Mutating a minibinder against an Hsp20/alpha crystallin family protein

The surface covered by this binder was mostly beta strand, with leucines, alanines and threonines forming a largely uncharged patch and a few acidic side chains close by. It belonged to an Hsp20/alpha crystallin family protein from Myxococcota, and the sequence used may be just one domain. Every structure and every effect on binding described here was predicted by computation, and none was measured.

The target sequence: MRDPKNPFADRVERGAPRGSGSAALDVLVTPDQYLIEVDLPGVMIEDVELTIEDGELTIRAVRKRADQNAPRKDYAFLERKFGEVTRTIALPGVFGAVLAKTLANGVLTIAVGRQGTHEQLS

The starting minibinder, 65 residues long: PSHHTRIARMIESATITEEQARNLLRFYESKPPGQKPPEVRFLIPLAERRLAELRRERARREGRQ

Here is the predicted structure of the unmutated complex.
């Protein structure tokens, strides 16, 4: 028996897809805005899409795998998750437009106006 | 740290766009004078400087094309 158990089975769960999931987020409610912070390690800002529909904010992001990787057999552990990450939340109160989104240190920050603005970000 | 500190970090972020910096500037400029505590009064010139910086960066990129 050449490989009675995958020698990496106890260290790495092989074959199990590590697909998209929800991202952890916080929503800070201030008199001026909702400030939303979303954990998106390894995501580039150009791969983040925001939509507001029916009182909900949807955050879609893609964490892309590098273009070139070692063969699977050379990994002792292979656990990093790539692909689509999606989170939808209902914002309390009256929606304004998304004023800005920025990404730094693996955290996406979104400012959504509460009062005095109805502008939509393009 | 106050939520205004978080906004300041957004303004200074490498990923903010010219349009987004302008959106934040307009938002804080539009507040009534009685709703501009020192933290808001600090954010306005910060956003103005950042917007000017982003406009210069765009002009340099387009001039190289």
């Amino acid at each position: 028996m050449r490989d009675p158990k995958n020698p990496f089975a106890d260290r790495v769960e092989r074959g199990a897809p590590r697909g998209s999931g929800s991202a952890a987020l916080d929503v800070l409610v201030t008199p001026d805005q909702y400030l939303i912070e979303v954990d998106l390690p390894g995501v580039m800002i150009e791969d983040v899409e925001l939509t507001i529909e029916d009182g909900e904010l949807t955050i879609r992001a893609v964490r892309k795998r590098a273009d070139q990787n070692a063969p699977r057999k050379d990994y002792a552990f292979l656990e990093r998750k790539f692909g689509e990450v999606t989170r939808t939340i209902a914002l309390p109160g009256v929606f304004g437009a998304v004023l800005a989104k920025t990404l730094a240190n693996g955290v996406l920050t979104i400012a959504v106006g509460r009062q005095g603005t109805h502008e939509q970000l393009s | 740290p106050s939520h205004h500190t978080r906004i300041a970090r957004m303004i200074e972020s490498a990923t903010i766009t010219e349009e987004q910096a302008r959106n934040l500037l307009r938002f804080y400029e539009s507040k009534p004078p009685g709703q501009k505590p020192p933290e808001v009064r600090f954010l306005i010139p910060l956003a103005e400087r950042r917007l000017a910086e982003l406009r210069r960066e765009r002009a340099r990129r387009e001039g190289r094309q």

In the starting model, the binder's first helix laid His3, Arg6 and Ile7 against target Leu35, and set Met10 across two target strands. A loop followed, running past target Thr102. The second helix covered target Leu99 and Ala100, and just beyond it binder Lys31 paired with target Asp32. A script chose the mutations, making each variant from the best design so far, which I will call the baseline.

The first variant changed glutamate 19 to isoleucine, asparagine 23 to aspartate and phenylalanine 27 to tyrosine. The calculation strongly disfavored it. Position 19 had no lasting contact in either form. Asp23 lost the asparagine's hydrogen bond to the backbone of target Leu99, perhaps because a carboxylate has no hydrogen to donate. New hydrogen bonds ran from Tyr27 to the target backbone at Asp32 and Arg114, and from binder Gln20 to the backbone at Lys101, so extra hydrogen bonds did not guarantee a better design.

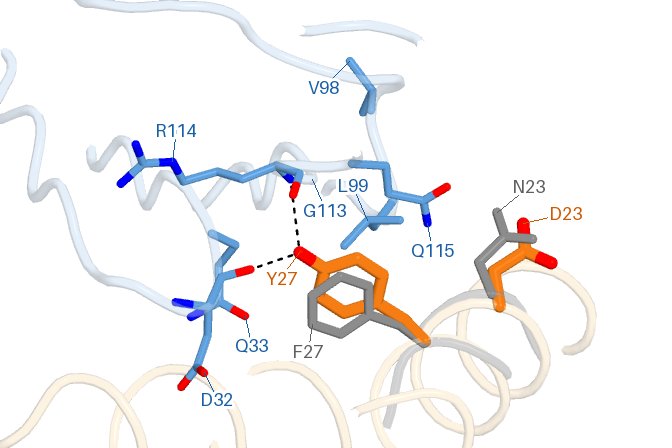
Phenylalanine 27 to tyrosine and asparagine 23 to aspartate, with old side chains gray, new ones orange, and target residues including Asp32, Leu99 and Arg114 blue. Dashes in these pictures mark polar contacts in a single prediction; a bond that most other predictions lack is treated as absent in the text.

Next came histidine 3 to tyrosine, isoleucine 7 to leucine and leucine 24 to lysine, together predicted to be very harmful. Tyr3 kept target Thr30 but exchanged Leu35 for Pro31, while Leu7 stayed on target Leu35. Lys24 hydrogen-bonded to target Gln33 and left Leu99, and binder Asn23 lost its bond to the backbone there. A charge on this nonpolar patch may have been costly, though it was not tested alone.

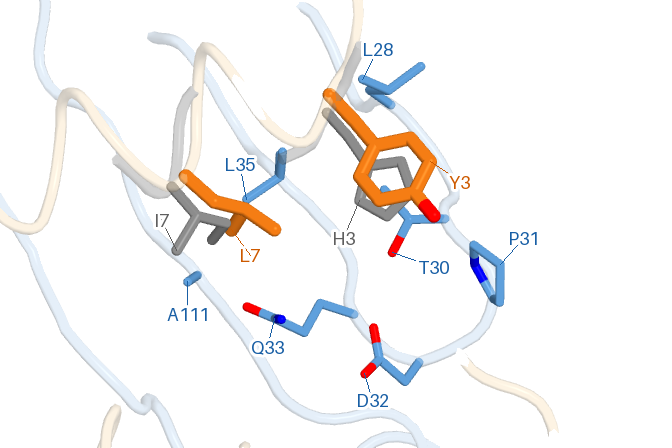
Histidine 3 to tyrosine and isoleucine 7 to leucine, near target Thr30, Pro31 and Leu35.

Changing arginine 6 to methionine, isoleucine 16 to phenylalanine and glutamine 20 to arginine was heavily disfavored. In the baseline, Arg6 lay along target Leu28 and Leu35 and formed a salt bridge with Glu37, while Ile16 and Gln20 touched target Thr102 and Ala100, respectively. The variant could not be placed reliably. Methionine's lack of a charge for that bridge was one possible cause.

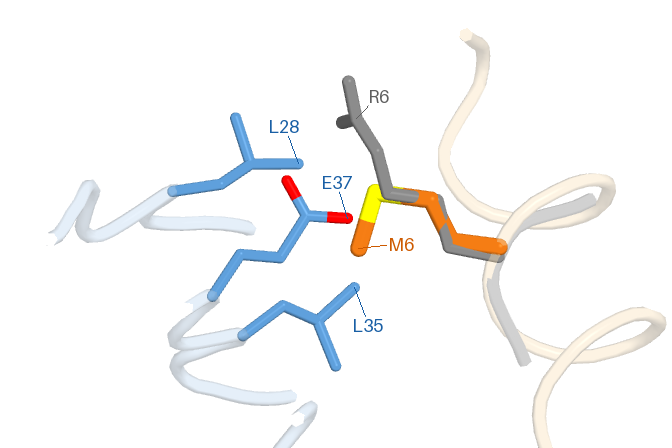
Arginine 6 to methionine, overlaid on the baseline pose beside target Leu28, Leu35 and Glu37.

Isoleucine 7 to lysine, methionine 10 to tyrosine and glutamate 19 to asparagine were jointly predicted to do great harm. Ile7 had rested on target Leu35, and Met10 had nestled against target Ala100 to Thr102 and Thr109 to Ala111. No dependable complex emerged, so I can only infer that a rigid ring fitted poorly in place of flexible methionine, or that lysine suited its nonpolar neighbor badly.

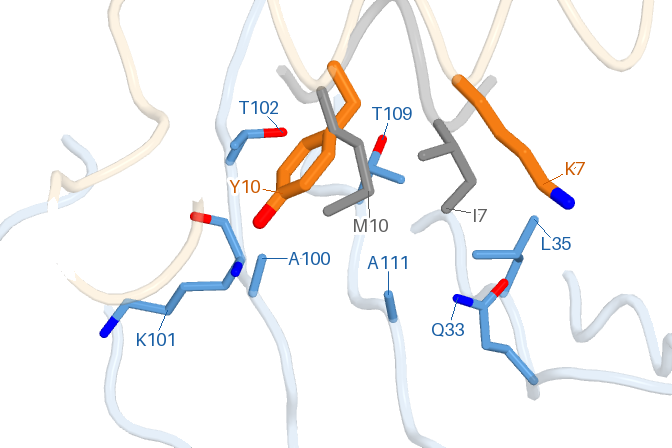
Methionine 10 to tyrosine and isoleucine 7 to lysine, overlaid on the baseline pose near target Leu35, Ala100 and Thr109.

Another variant combined glutamate 19 to arginine, asparagine 23 to valine and phenylalanine 27 to methionine. It was disfavored by a wide margin, and its position on the target was uncertain. Valine could not offer Asn23's side-chain hydrogen bond to target Leu99, and methionine replaced a ring that had touched target Asp32, Leu99 and Thr117. The individual effects could not be separated.

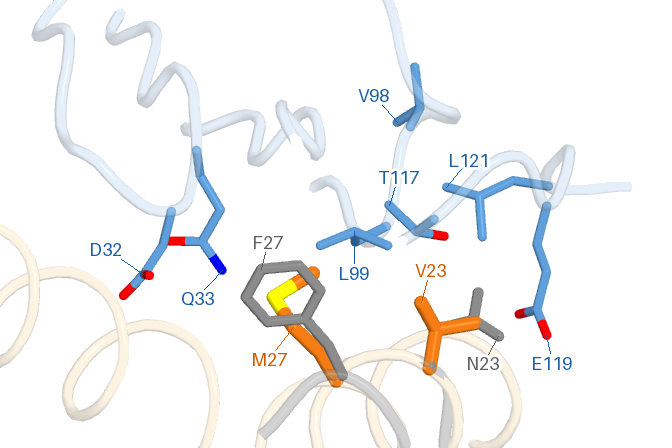
Phenylalanine 27 to methionine and asparagine 23 to valine, superimposed on the baseline pose with target Asp32, Leu99 and Thr117.

The combination of isoleucine 16 to lysine, leucine 24 to methionine and lysine 31 to glutamine was predicted to be severely harmful. It replaced the branched side chains lying on target Thr102, Leu99 and Ala100, and removed the charge that paired with target Asp32. Any of these could have mattered, since the model gave no trustworthy new contacts.

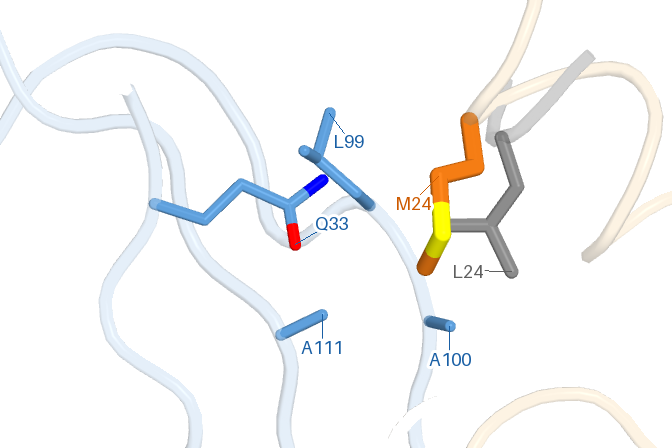
Leucine 24 to methionine, with target Gln33, Leu99, Ala100 and Ala111.

Then came arginine 6 to lysine, serine 13 to leucine and isoleucine 16 to methionine, which the calculation sharply disfavored. Lysine kept the charge that had faced target Glu37, though with shorter reach. Ser13 and Ile16 had both touched target Thr102, where a bulkier residue 13 might have crowded the loop. The arrangement was too uncertain to confirm this.

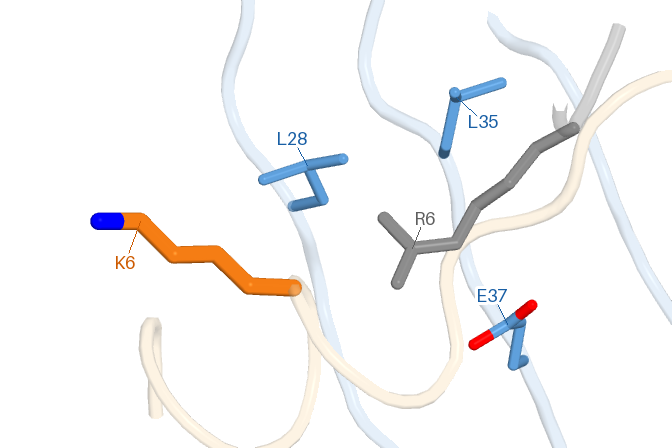
Arginine 6 to lysine, laid onto the baseline pose near target Leu28, Leu35 and Glu37.

Arginine 26 to histidine, on its own, was predicted to be harmless, with about the same result as the baseline. Neither side chain engaged the target persistently from this spot on the second helix, which probably explained the tolerance. The mutation was not kept.

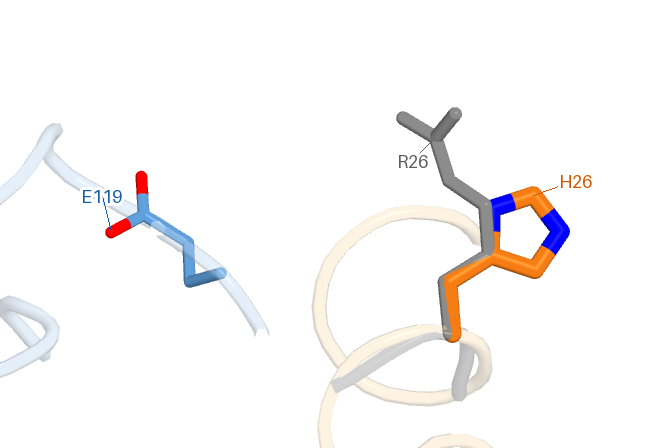
Arginine 26 to histidine, shown with target Glu119.

Leucine 24 to phenylalanine was strongly disfavored. Leu24 had sat against target Leu99 and Ala100, and with the ring in its place the binder found no convincing position. Both residues are hydrophobic, so the likely difficulty was size or shape.

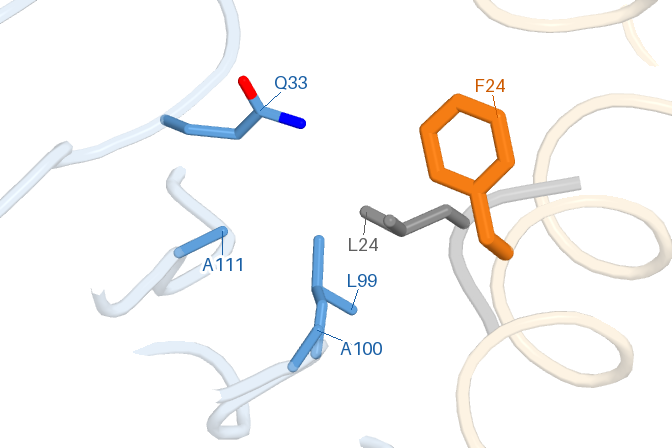
Leucine 24 to phenylalanine, overlaid on the baseline pose by target Leu99 and Ala100.

Phenylalanine 27 to valine was predicted to be helpful, and this variant became the baseline. Val27 kept the contact with target Asp32 but gave up Leu99 and Thr117, and binder His3 also came away from target Leu35. The contacts showed only losses and did not explain the gain.

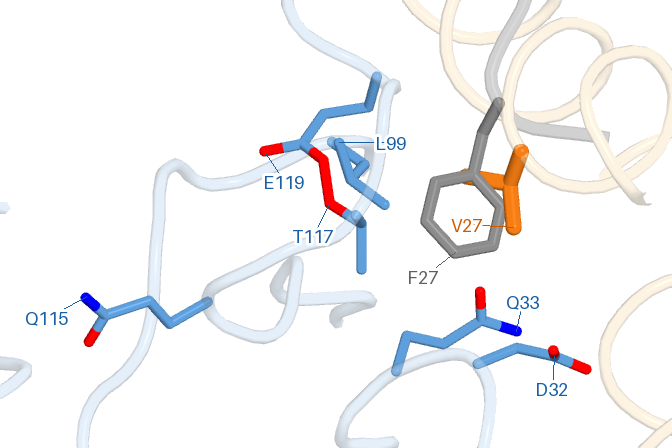
Phenylalanine 27 to valine, with target Asp32, Leu99 and Thr117.

On that background, histidine 3 to methionine, glutamine 20 to valine and arginine 26 to tryptophan were predicted to be very harmful. His3 had touched target Thr30 and Gln20 target Ala100, while Arg26 had no regular partner. No reliable new contacts were available. Valine's poor fit to helices might have contributed at position 20, although the same helix had accepted it at 27.

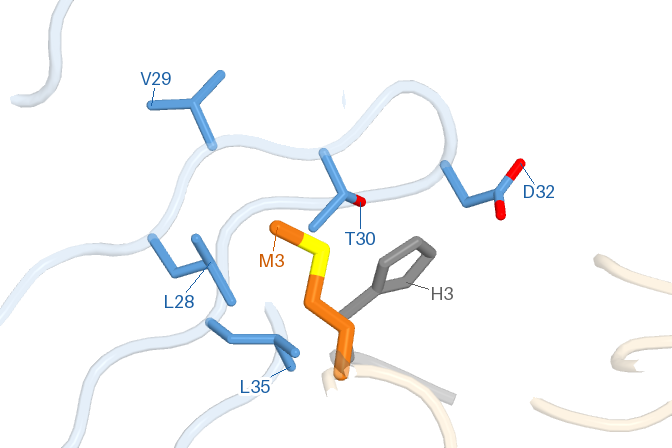
Histidine 3 to methionine, superimposed on the baseline pose near target Leu28, Thr30 and Leu35.

The single mutation of serine 13 to asparagine was heavily disfavored. The small loop serine had rested against target Thr102, and the variant could not be positioned with confidence. Since asparagine is also polar, this suggested limited room, or a loop shape that depended on serine.

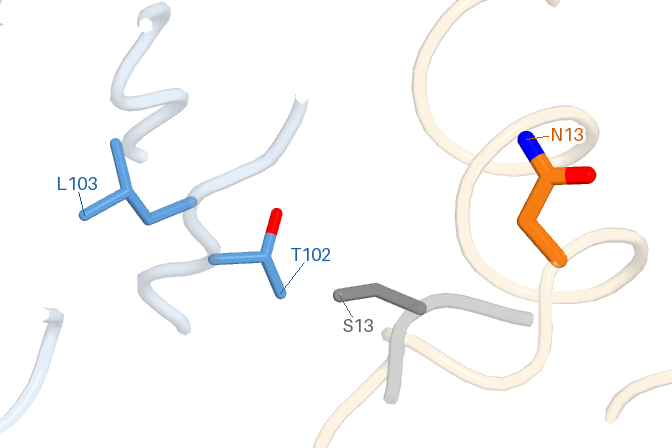
Serine 13 to asparagine, laid onto the baseline pose beside target Thr102 and Leu103.

For threonine 15 to valine, the predicted harm was large. Thr15 had touched target Ile45 and hydrogen-bonded to the backbone of target Leu103, whereas the variant had no well-defined placement. Valine is nearly the same shape as threonine, with a methyl replacing the hydroxyl, so the lost hydrogen bond was the most plausible cause.

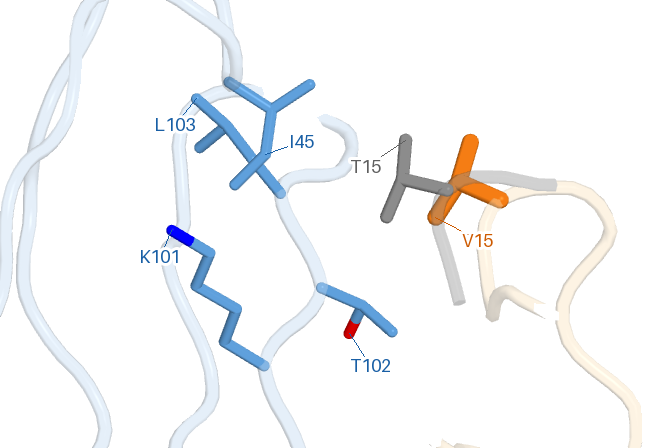
Threonine 15 to valine, with target Ile45, Thr102 and Leu103.

The next variant carried histidine 3 to phenylalanine, glutamate 19 to glutamine and valine 27 to phenylalanine. The calculation favored it, and all three entered the baseline. Where His3 had touched only target Thr30, Phe3 also spread over Leu28, Gln33, Tyr34 and Leu35. The restored Phe27 met target Asp32, Gln33 and Leu99, binder Tyr28 settled against target Gln33, and Gln19 made no lasting contact. The broader nonpolar coverage by Phe3 was an attractive explanation, but no variant isolated it.

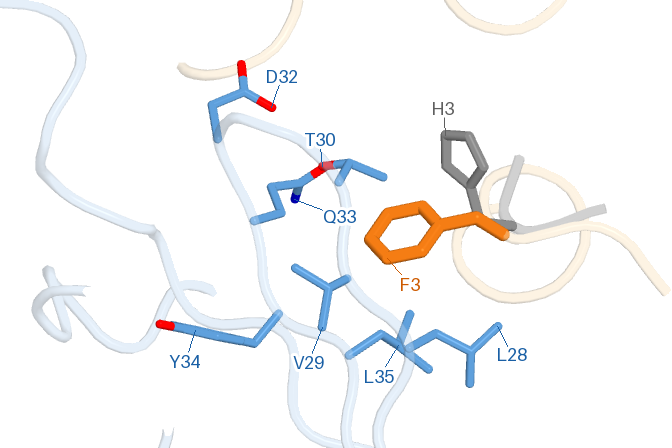
Histidine 3 to phenylalanine, among target Leu28, Thr30, Gln33, Tyr34 and Leu35.

Glutamine 20 to glutamate came out as harmless in the calculation, about level with the baseline, and was not adopted. Glu20 stayed on target Ala100 and added a hydrogen bond to the backbone of target Lys101. The cost of drawing a charged group out of water may have offset that bond.

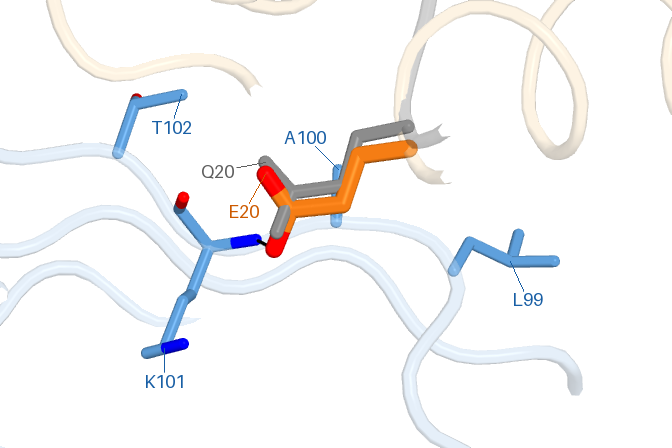
Glutamine 20 to glutamate, next to target Ala100 and Lys101.

Serine 13 to asparagine was then tried on the newer baseline and was again predicted to be very harmful. A model with Ser13 against target Thr102 once more gave way to an uncertain one, strengthening the inference that the preference for serine was local to the loop.

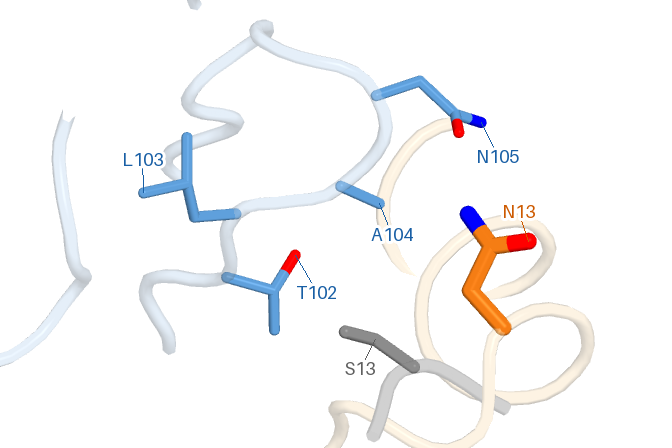
Serine 13 to asparagine, overlaid on the baseline pose with target Thr102 through Asn105.

Isoleucine 7 to tyrosine, leucine 24 to phenylalanine and lysine 31 to arginine were together strongly disfavored. Ile7 had only grazed target Gln33, Leu35 and Ala111, and arginine could in principle have kept the bridge to target Asp32, but no credible complex was obtained. Phe24, replacing the leucine on target Leu99 and Ala100, had already been damaging alone and was the leading suspect.

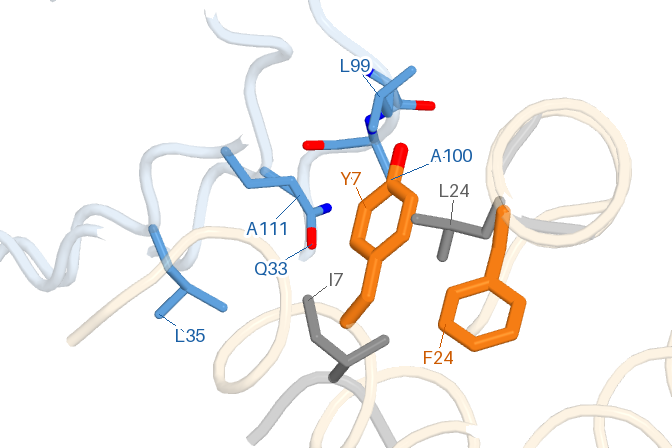
Isoleucine 7 to tyrosine and leucine 24 to phenylalanine, laid onto the baseline pose near target Leu35, Leu99 and Ala100.

The best design overall differed from the start by histidine 3 to phenylalanine and glutamate 19 to glutamine, position 27 having returned to phenylalanine. It was favored over the starting design, and its interface was predicted with confidence.

Its sequence: PSFHTRIARMIESATITEQQARNLLRFYESKPPGQKPPEVRFLIPLAERRLAELRRERARREGRQ

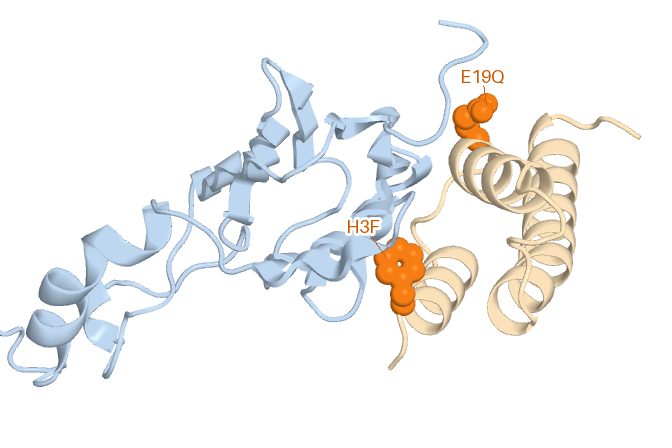
The whole final complex, with the target pale blue, the binder pale orange and the side chains that differ from the start as orange spheres.

So what did this target want from a binder? On the first helix, the predictions favored a design with phenylalanine at 3 over target Leu28 and Leu35, arginine at 6 reaching target Glu37, and flexible, nonpolar methionine at 10 across the strands, though none of these was tested alone. Single mutations gave firmer support for a small serine at 13 against target Thr102, a hydroxyl-bearing threonine at 15 for the backbone of target Leu103, and leucine at 24 on target Leu99 and Ala100.

The favored designs also retained binder Ile16 on target Thr102 and the polar links from binder Asn23, Tyr28 and Lys31 to the target's Leu99 backbone, Gln33 and Asp32, respectively. Position 27 accepted valine or phenylalanine, depending on the background, while 20 and 26 each tolerated a polar substitution. The predictions argued against enlarging 13, putting a ring at 24 or removing the hydroxyl at 15 and, less certainly, against placing lysine at the hydrophobic positions or giving up the salt bridges.